Q: How does a nanobody grip a surface that mixes greasy side chains, charges and exposed backbone? That is the problem posed by this site on a GIY-YIG nuclease family protein.

The target sequence: MVYYVYILQCSDNSLYTGITTDLKRRISEHNHSEKGAKYTKIRRPVRLVYNEEHTDRSSASKREYEIKKLSRSEKLKIIKRRVDEI

The starting nanobody: QLQLVESGGGLVQAGGSLRLSCTASGFVNAMGWFRQGPGKEREFVASIIFVDDKTYYADSVKGRFTISRDNAKNTLYLQMNSLKSEDTAVYYCAARPVGYNRSTSRPKYWGKGTRVTVSS

The two are predicted to dock like this:
Amino acid sequence: MVYYVYILQCSDNSLYTGITTDLKRRISEHNHSEKGAKYTKIRRPVRLVYNEEHTDRSSASKREYEIKKLSRSEKLKIIKRRVDEI
Amino acid sequence: QLQLVESGGGLVQAGGSLRLSCTASGFVNAMGWFRQGPGKEREFVASIIFVDDKTYYADSVKGRFTISRDNAKNTLYLQMNSLKSEDTAVYYCAARPVGYNRSTSRPKYWGKGTRVTVSS
């Protein structure tokens, strides 16, 4: 079972971090559904800008917590890592 | 599976303009254009980073080409102005998918290319 730790860019350029097992479904919920998060519902549309895979929920939850504590600048470093190698 | 589909190539006179498009089927965090001229190696043209719209250009195209994107359509554009014969090439769209597996490097994905011919 794969757990995704992901980051969304919101319409106000803020960054939202979450966990899911299904990226397409969860992003659709964030943009179109009452099941979306309160934070992202008022900042639609949102776009996926980062994800990483984990083999269990415990490691995914730990990573989500770590990312949520990062500054915007630190999050951008994660998102942009190796992007110049396009 | 990430798929990239280019369009907009064709034949154009020197000094003319073309706009290339590339649509991605999945989530990407960067996209760019490369080109390969006759008998040459594939070379970088331009790229854009989706989170902050930071753009990069090869020196040979700077000031003449503009890269942009349409987030709603998941589409990359390359506006090519003041075209020269040395711009003749097959232009390839490339993308880095969103996400980064801790254990592996992710491959860069390529489109099939679109041909641009600049006649003098």
């Amino acid at each position: 079972m794969v757990y995704y730790v992901y980051i969304l860019q919101c319409s106000d350029n803020s960054l939202y971090t979450g966990i899911t097992t299904d990226l397409k479904r969860r992003i659709s919920e964030h943009n179109h559904s009452e099941k979306g998060a309160k934070y992202t519902k008022i900042r639609r549309p949102v776009r996926l800008v980062y994800n990483e895979e984990h083999t269990d929920r415990s490691s995914a939850s730990k990573r989500e917590y770590e990312i949520k504590k990062l500054s915007r600048s630190e999050k951008l470093k994660i998102i942009k890592r190796r992007v110049d190698e396009i | 599976q990430l798929q990239l589909v280019e369009s907009g190539g064709g034949l154009v006179q020197a000094g003319g303009s073309l706009r290339l498009s590339c649509t991605a089927s999945g989530f990407v965090n960067a996209m760019g254009w490369f080109r390969q001229g006759p008998g040459k190696e594939r070379e970088f043209v331009a790229s854009i980073i989706f989170v902050d719209d930071k753009t990069y250009y090869a020196d040979s195209v700077k000031g003449r080409f503009t890269i942009s994107r349409d987030n709603a359509k998941n589409t990359l554009y390359l506006q090519m102005n003041s075209l020269k014969s040395e711009d003749t090439a097959v232009y390839y769209c490339a993308a880095r998918p969103v996400g980064y597996n801790r254990s592996t490097s992710r491959p860069k994905y390529w489109g099939k290319g679109t041909r641009v011919t600049v006649s003098s």

A: Nothing here is measured; structures and binding outcomes alike are model predictions. Numbering is sequential along each chain, not by an antibody scheme, and residues are the binder's unless I call them the target's. At the start, V51 sits among target V49, L76, I79 and K80, while D52 forms a salt bridge with that lysine. V98 and Y100 hydrogen-bond to target N51, and several residues meet the target's tail, R81 to I86.

Q: With the start as the running best, does N101K weaken binding?

A: No, predicted binding is about the same. N101 has no steady partner, whereas the lysine rests against target E53, but Y100 loses its contact with target R82. Gain and loss may cancel, and the swap is not kept.

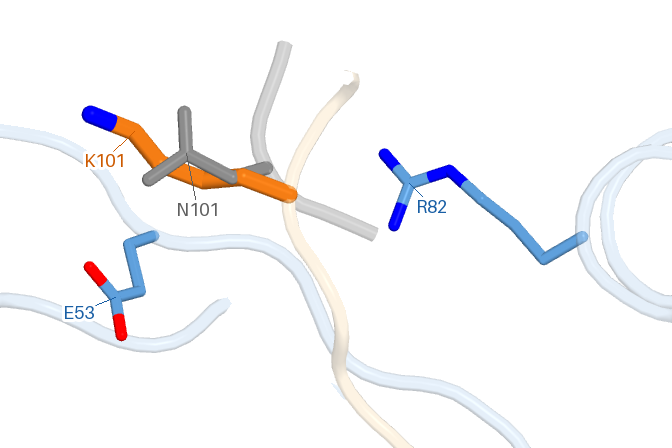
N101K with target E53 and R82, the old side chain in gray, the new in orange and target residues in blue. Here and below, any dashes link polar atoms that lie close in one sampled model; the description keeps to bonds found in a majority of the models.

Q: How does N29W/G99N compare with the running best?

A: It is predicted to fall short. Beforehand, N29 lies against target V83 and G99 grazes target N51; afterwards, the binder cannot be placed reliably. Both swaps add bulk, so crowding is plausible, but neither can be singled out.

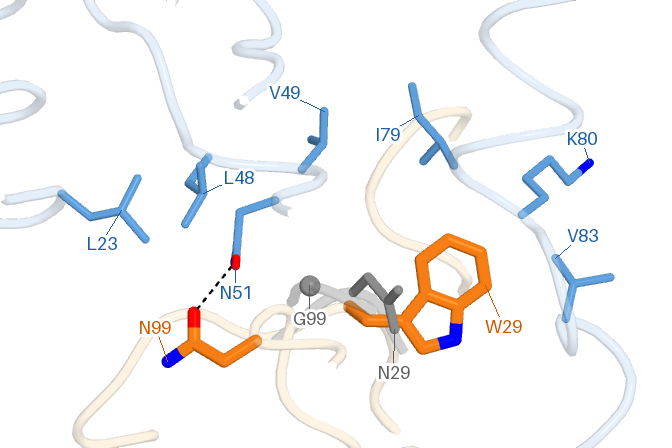
N29W/G99N with target residues including V49, N51 and V83.

Q: Does V51K improve affinity?

A: No, predicted affinity drops, and the mutant has no dependable bound structure. Valine fills a largely nonpolar patch while its backbone bonds to target Q9. A long, positive side chain probably suits that patch poorly, especially beside target K80.

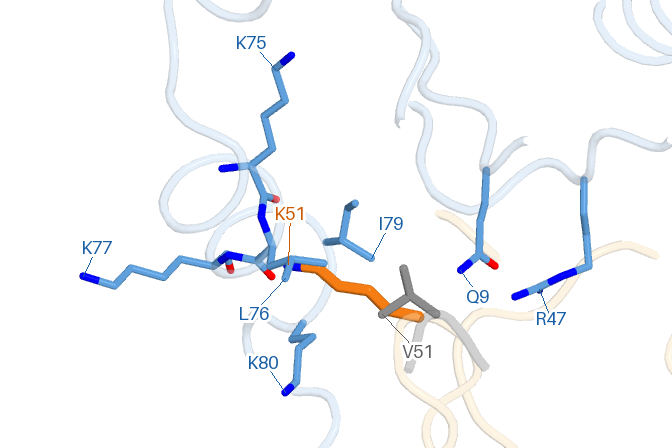
V51K laid onto the earlier design's pose, with target Q9, L76, I79 and K80.

Q: If the running best acquires I49E/V51M/R96Y/G99H, which way does binding move?

A: Sharply downward, in the prediction. I49 normally contacts target V83, V51 occupies its patch, R96 skims the target's tail and G99 grazes target N51. The new contacts are uncertain. Charge at a nonpolar contact and bulk elsewhere could both contribute.

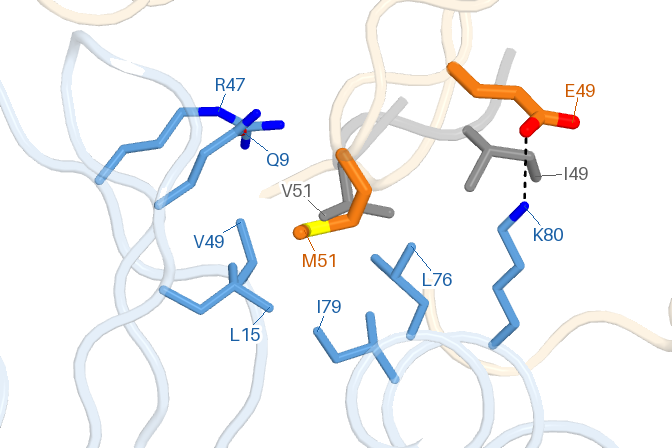
V51M and I49E with target residues including V49, L76, I79 and K80.

Q: Does R96F alone make a weaker binder?

A: Yes, it is predicted to be weaker. The arginine only brushes target R82, D84, E85 and I86, yet with phenylalanine no clear binding arrangement emerges. A rigid, nonpolar ring may sit badly along this highly charged stretch.

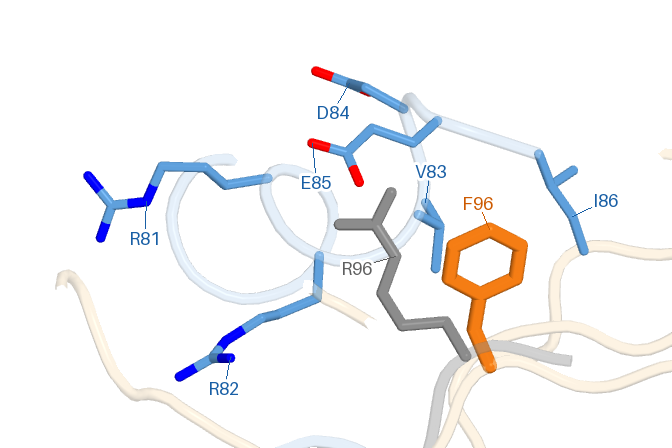
R96F with target R81 through I86.

Q: Where does R96S/R102K stand against the running best?

A: It matches closely in predicted affinity and is not kept. Serine, like arginine, only skims the target's tail, and position 102 gives up faint contact with target E52, E53 and H54. Backbone hydrogen bonds from F50 to target R47 and from Y100 to target N51 also disappear, so the contacts do not explain the tie.

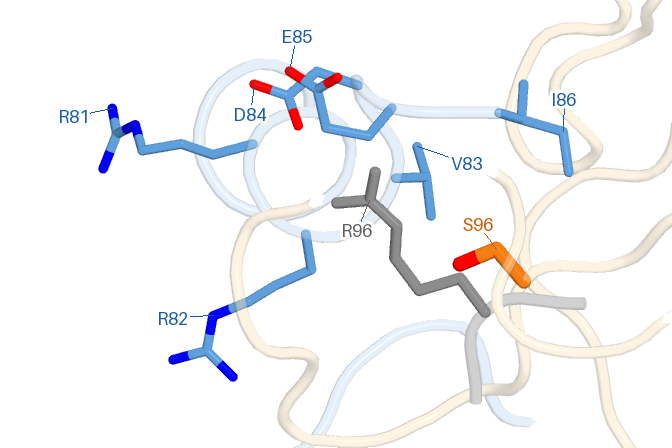
R96S with target R81 through I86.

Q: Is affinity any higher with G32A/S47I/R96H/Y100T?

A: No, computed affinity falls. G32, S47 and R96 touch the target's tail lightly, while Y100 pairs backbones with target N51 and leans on target R82. Losing that ring might matter, but the mutant's placement is unresolved and the swaps cannot be separated.

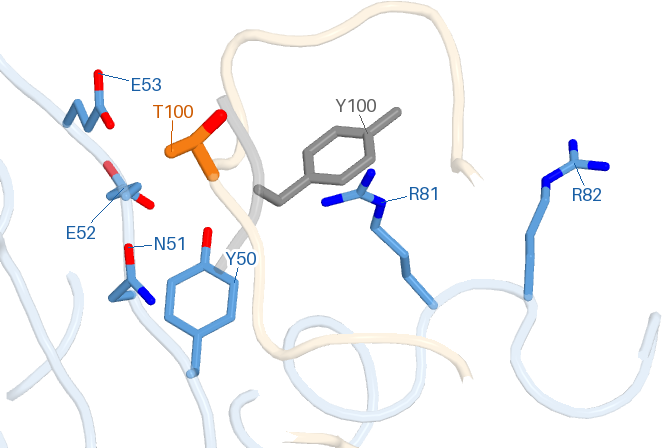
Y100T with target residues including Y50, N51 and R82.

Q: Where would A30F/S47I/F50Y/V51T take binding?

A: Far downward, the model predicts, with no trustworthy geometry. A30 and S47, both by target I86, grow larger. F50, which lies on target R47, gains a hydroxyl, and threonine brings another into V51's greasy patch. Crowding or misplaced polarity could be responsible.

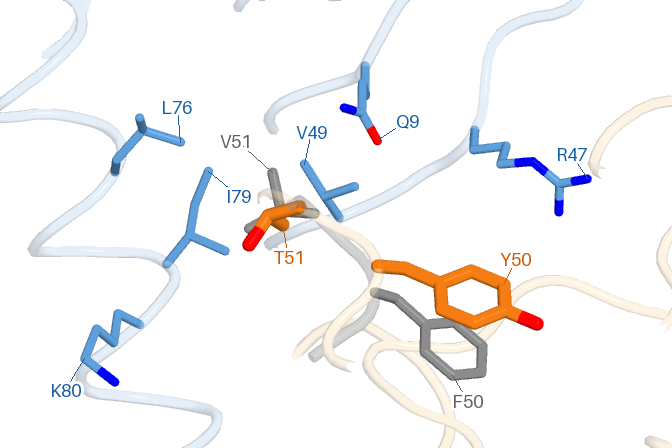
V51T and F50Y with target residues including R47, V49, L76 and I79.

Q: Does N29D weaken binding?

A: Yes, modelled binding is weaker. Asparagine rests on target V83, while the aspartate mutant cannot be positioned with confidence. The two are nearly the same size, which suggests that a charge beside this nonpolar side chain is costly.

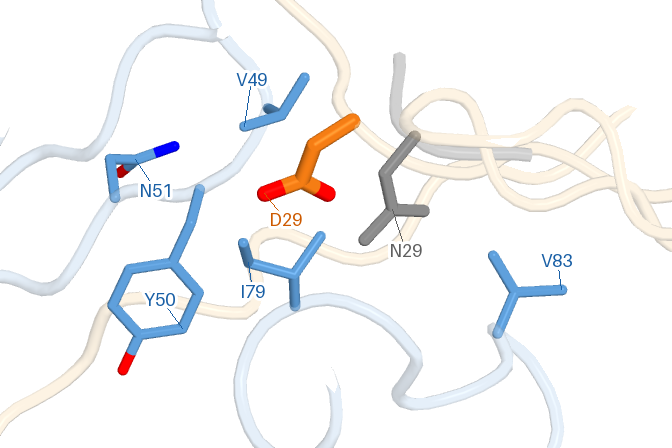
N29D with target residues including V49, I79 and V83.

Q: And how does N29A compare?

A: It is predicted to outperform the start by a wide margin, and becomes the running best. Alanine hardly reaches target V83, and the gains lie elsewhere. R106 now hydrogen-bonds to the backbone of target I79 and R81, and Y100 trades contact with target R82 for a bond to the backbone of target R81. A small, neutral residue may let the tail settle against the binder, which would also fit the aspartate and tryptophan mutants.

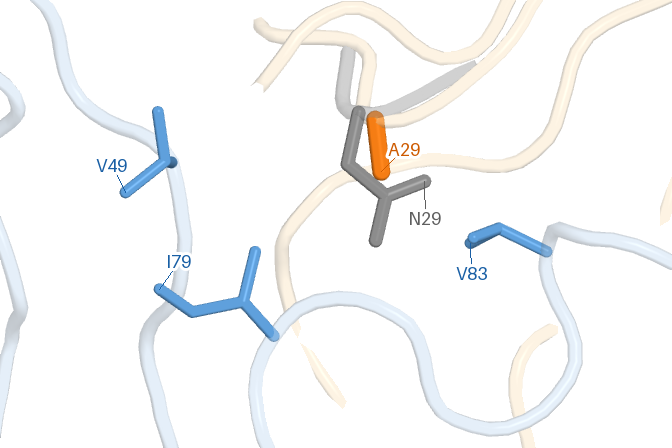
N29A with target V49, I79 and V83.

Q: Does adding I49L/R96Q/G99A/R106H improve affinity?

A: No, predicted affinity drops steeply. Histidine loses R106's backbone bonds and merely grazes target R82. R96 now bonds to the backbone of target R82 and E85, and glutamine keeps only the former. Leucine loosens I49's hold on target K80, V83 and D84, while position 99 stays marginal. Y100 also loses its contacts with target Y50 and N51. The damage is too widespread to assign to one swap.

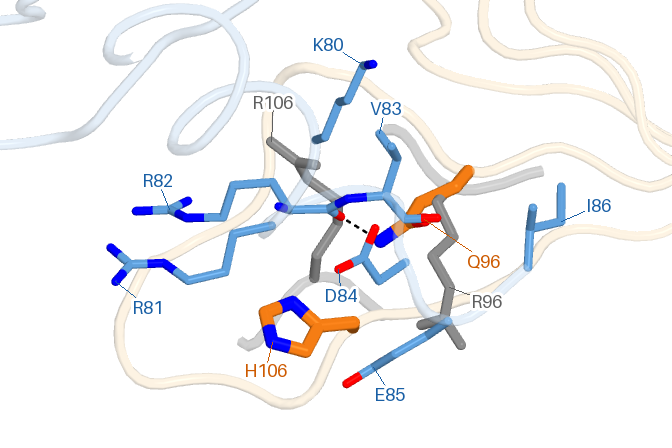
R96Q and R106H with target K80 through I86.

Q: Suppose the running best takes on F50L/S105G. Which way does binding go?

A: Upward, by prediction, and both swaps are carried forward. Leucine keeps the hydrogen bond to target R47, which uses the binder's backbone and needs no ring. Glycine, like serine, just brushes target R82. Bonds from N71 to target R47 and from Y100 to target R81 vanish, so the contacts leave the gain unexplained.

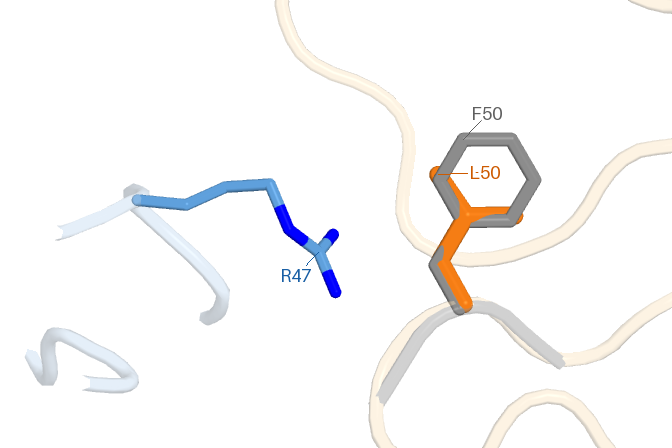
F50L with target R47.

Q: Is the binder weaker with R96K?

A: Yes, it is expected to be weaker, so arginine stays. Lysine makes the same backbone bonds to target R82 and E85 and the same contact with target V83. Elsewhere, however, V98 and Y100 lose their backbone pairing with target N51. That may outweigh new contacts such as F44 against target I86.

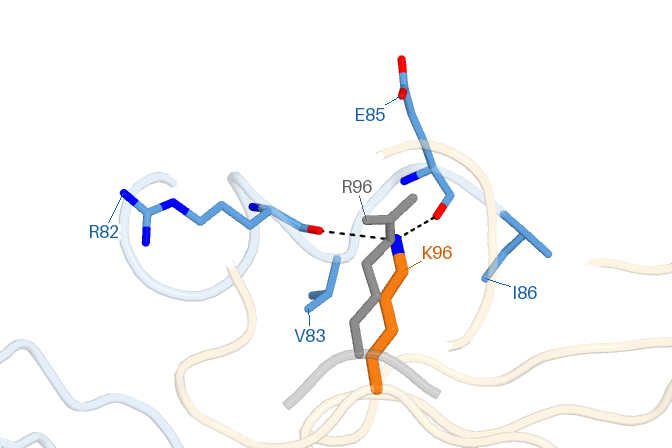
R96K with target R82, V83, E85 and I86.

Q: How does F27Y/R96K/V98P/K108L fare against the running best?

A: It comes out ahead in predicted affinity and is the new running best. Y27 still lies on target I27 and L48, and L108 on target I86. K96 keeps the bond to target R82 but not to target E85. P98 adds target Y50 to its contacts with target L48 and V49, and L50 settles against target R47.

This time the pairing with target N51 survives. Proline has no backbone NH, but its carbonyl can accept a hydrogen bond, and its ring may steady the loop. Since R96K alone does worse, the accompanying swaps probably supply the gain, though none is isolated.

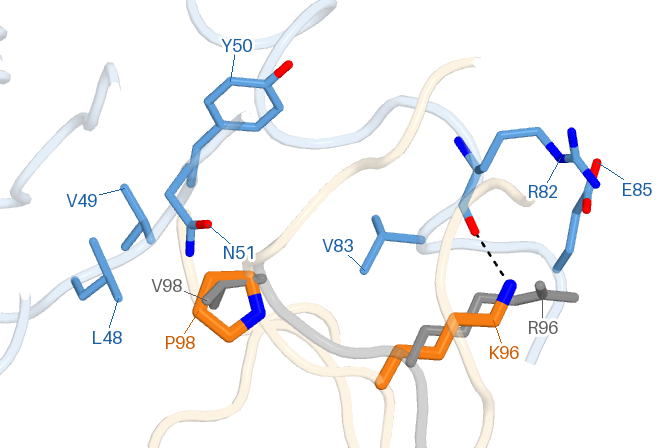
V98P and R96K with target residues including Y50, N51, R82 and V83.

Q: Does I49V raise affinity?

A: No, computed affinity holds steady, and isoleucine stays. The shorter valine keeps target K80 and V83 but no longer reaches target D84, so that contact appears to matter little.

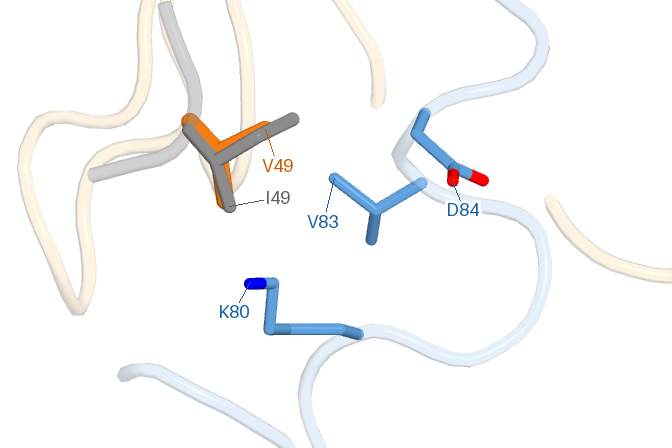
I49V with target K80, V83 and D84.

Q: In which direction would D52E/K96V shift binding?

A: Downward, according to the model. Glutamate preserves the salt bridge to target K80 and adds contact with target L76. Valine leaves target R82 and V83 for target I86, and its side chain cannot replace lysine's hydrogen bond. I49 also loses target K80. New links, including a salt bridge from D53 to target R47, apparently do not compensate, and either swap could be at fault.

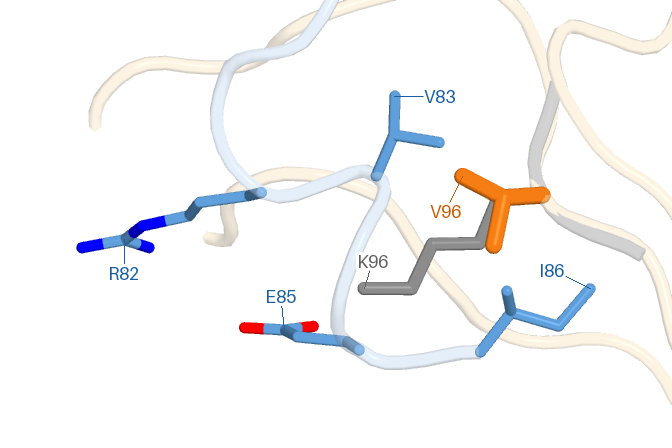
K96V with target R82, V83, E85 and I86.

Q: Does R106M cost any binding strength?

A: Yes, predicted binding weakens. Arginine donates hydrogen bonds to the backbone of target I79 and R81 and touches target V83. Methionine has no side-chain donor and simply rests on target R82. K96 loses its bond to that residue, and Y100 its hold on target Y50 and N51, suggesting that R106 helps organize the wider interface.

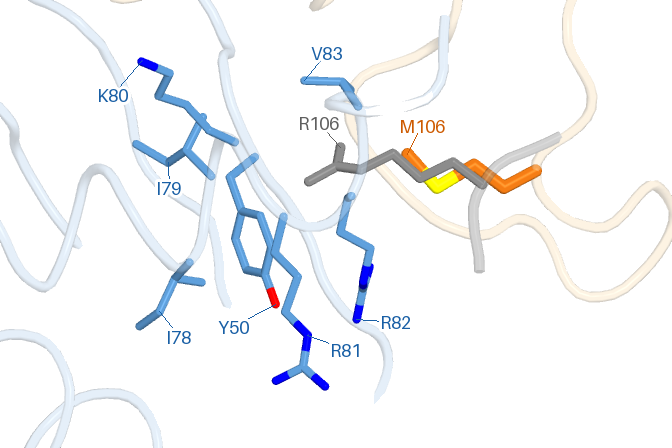
R106M with target residues including I79, R81, R82 and V83.

Q: How does L50F/K96R compare with the running best?

A: The two are predicted to be about level, so it is not kept. Phenylalanine meets target R47 as leucine does. Arginine adds a bond to the backbone of target E85 but approaches the like charge of target R81, perhaps an even trade. F34 and I49 also rearrange their contacts along the tail.

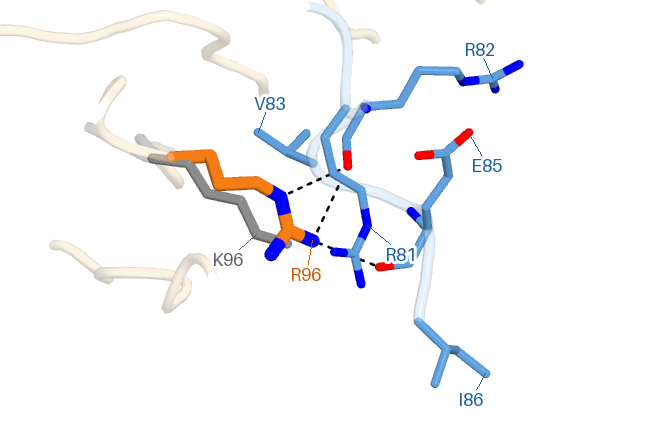
K96R with target R81, R82, V83, E85 and I86.

Q: Which design ranks highest overall?

A: The one carrying F27Y/N29A/F50L/R96K/V98P/S105G/K108L. It is predicted to bind far better than the start, and its interface is modelled with confidence.

Its sequence: QLQLVESGGGLVQAGGSLRLSCTASGYVAAMGWFRQGPGKEREFVASIILVDDKTYYADSVKGRFTISRDNAKNTLYLQMNSLKSEDTAVYYCAAKPPGYNRSTGRPLYWGKGTRVTVSS

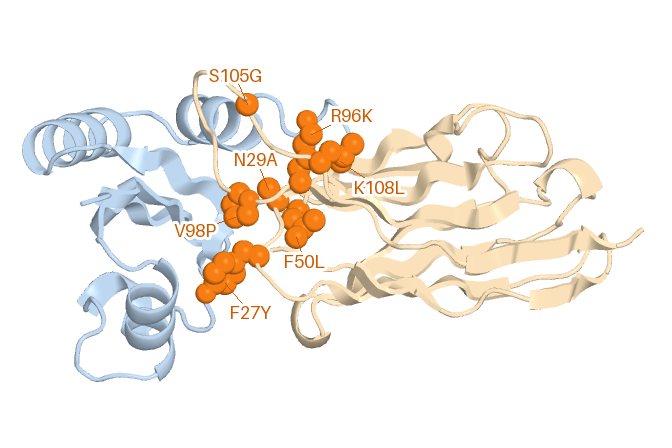
The whole final complex, with the target pale blue, the binder pale orange and side chains that differ from the start as orange spheres.

Q: What does this target want from a binder?

A: The predictions favor nonpolar packing combined with hydrogen bonds to the target's backbone. V51 fills the patch around target V49, L76 and I79, with an acidic residue at 52 pairing with target K80. An aromatic ring at 27 covers target I27 and L48, while P98 and Y100 pair backbones with target N51.

Along the target's tail, they favor a small, neutral alanine at 29, the clearest single gain, and arginine at 106 to bond with the backbone. Isoleucine or valine serves at 49, and F34 and L108 cover target I86. At 96, the higher-ranked designs use arginine or lysine, depending on the other swaps. Position 50 accepts leucine or phenylalanine.

They argue against aspartate at 29, lysine at 51, phenylalanine at 96 and methionine at 106, and more tentatively against bulk at 29 or 99, which appears only alongside other swaps. Extra contacts alone are a poor guide: among the higher-ranked designs, predicted binding falls whenever backbone pairing with target N51 is lost, even as new contacts form elsewhere.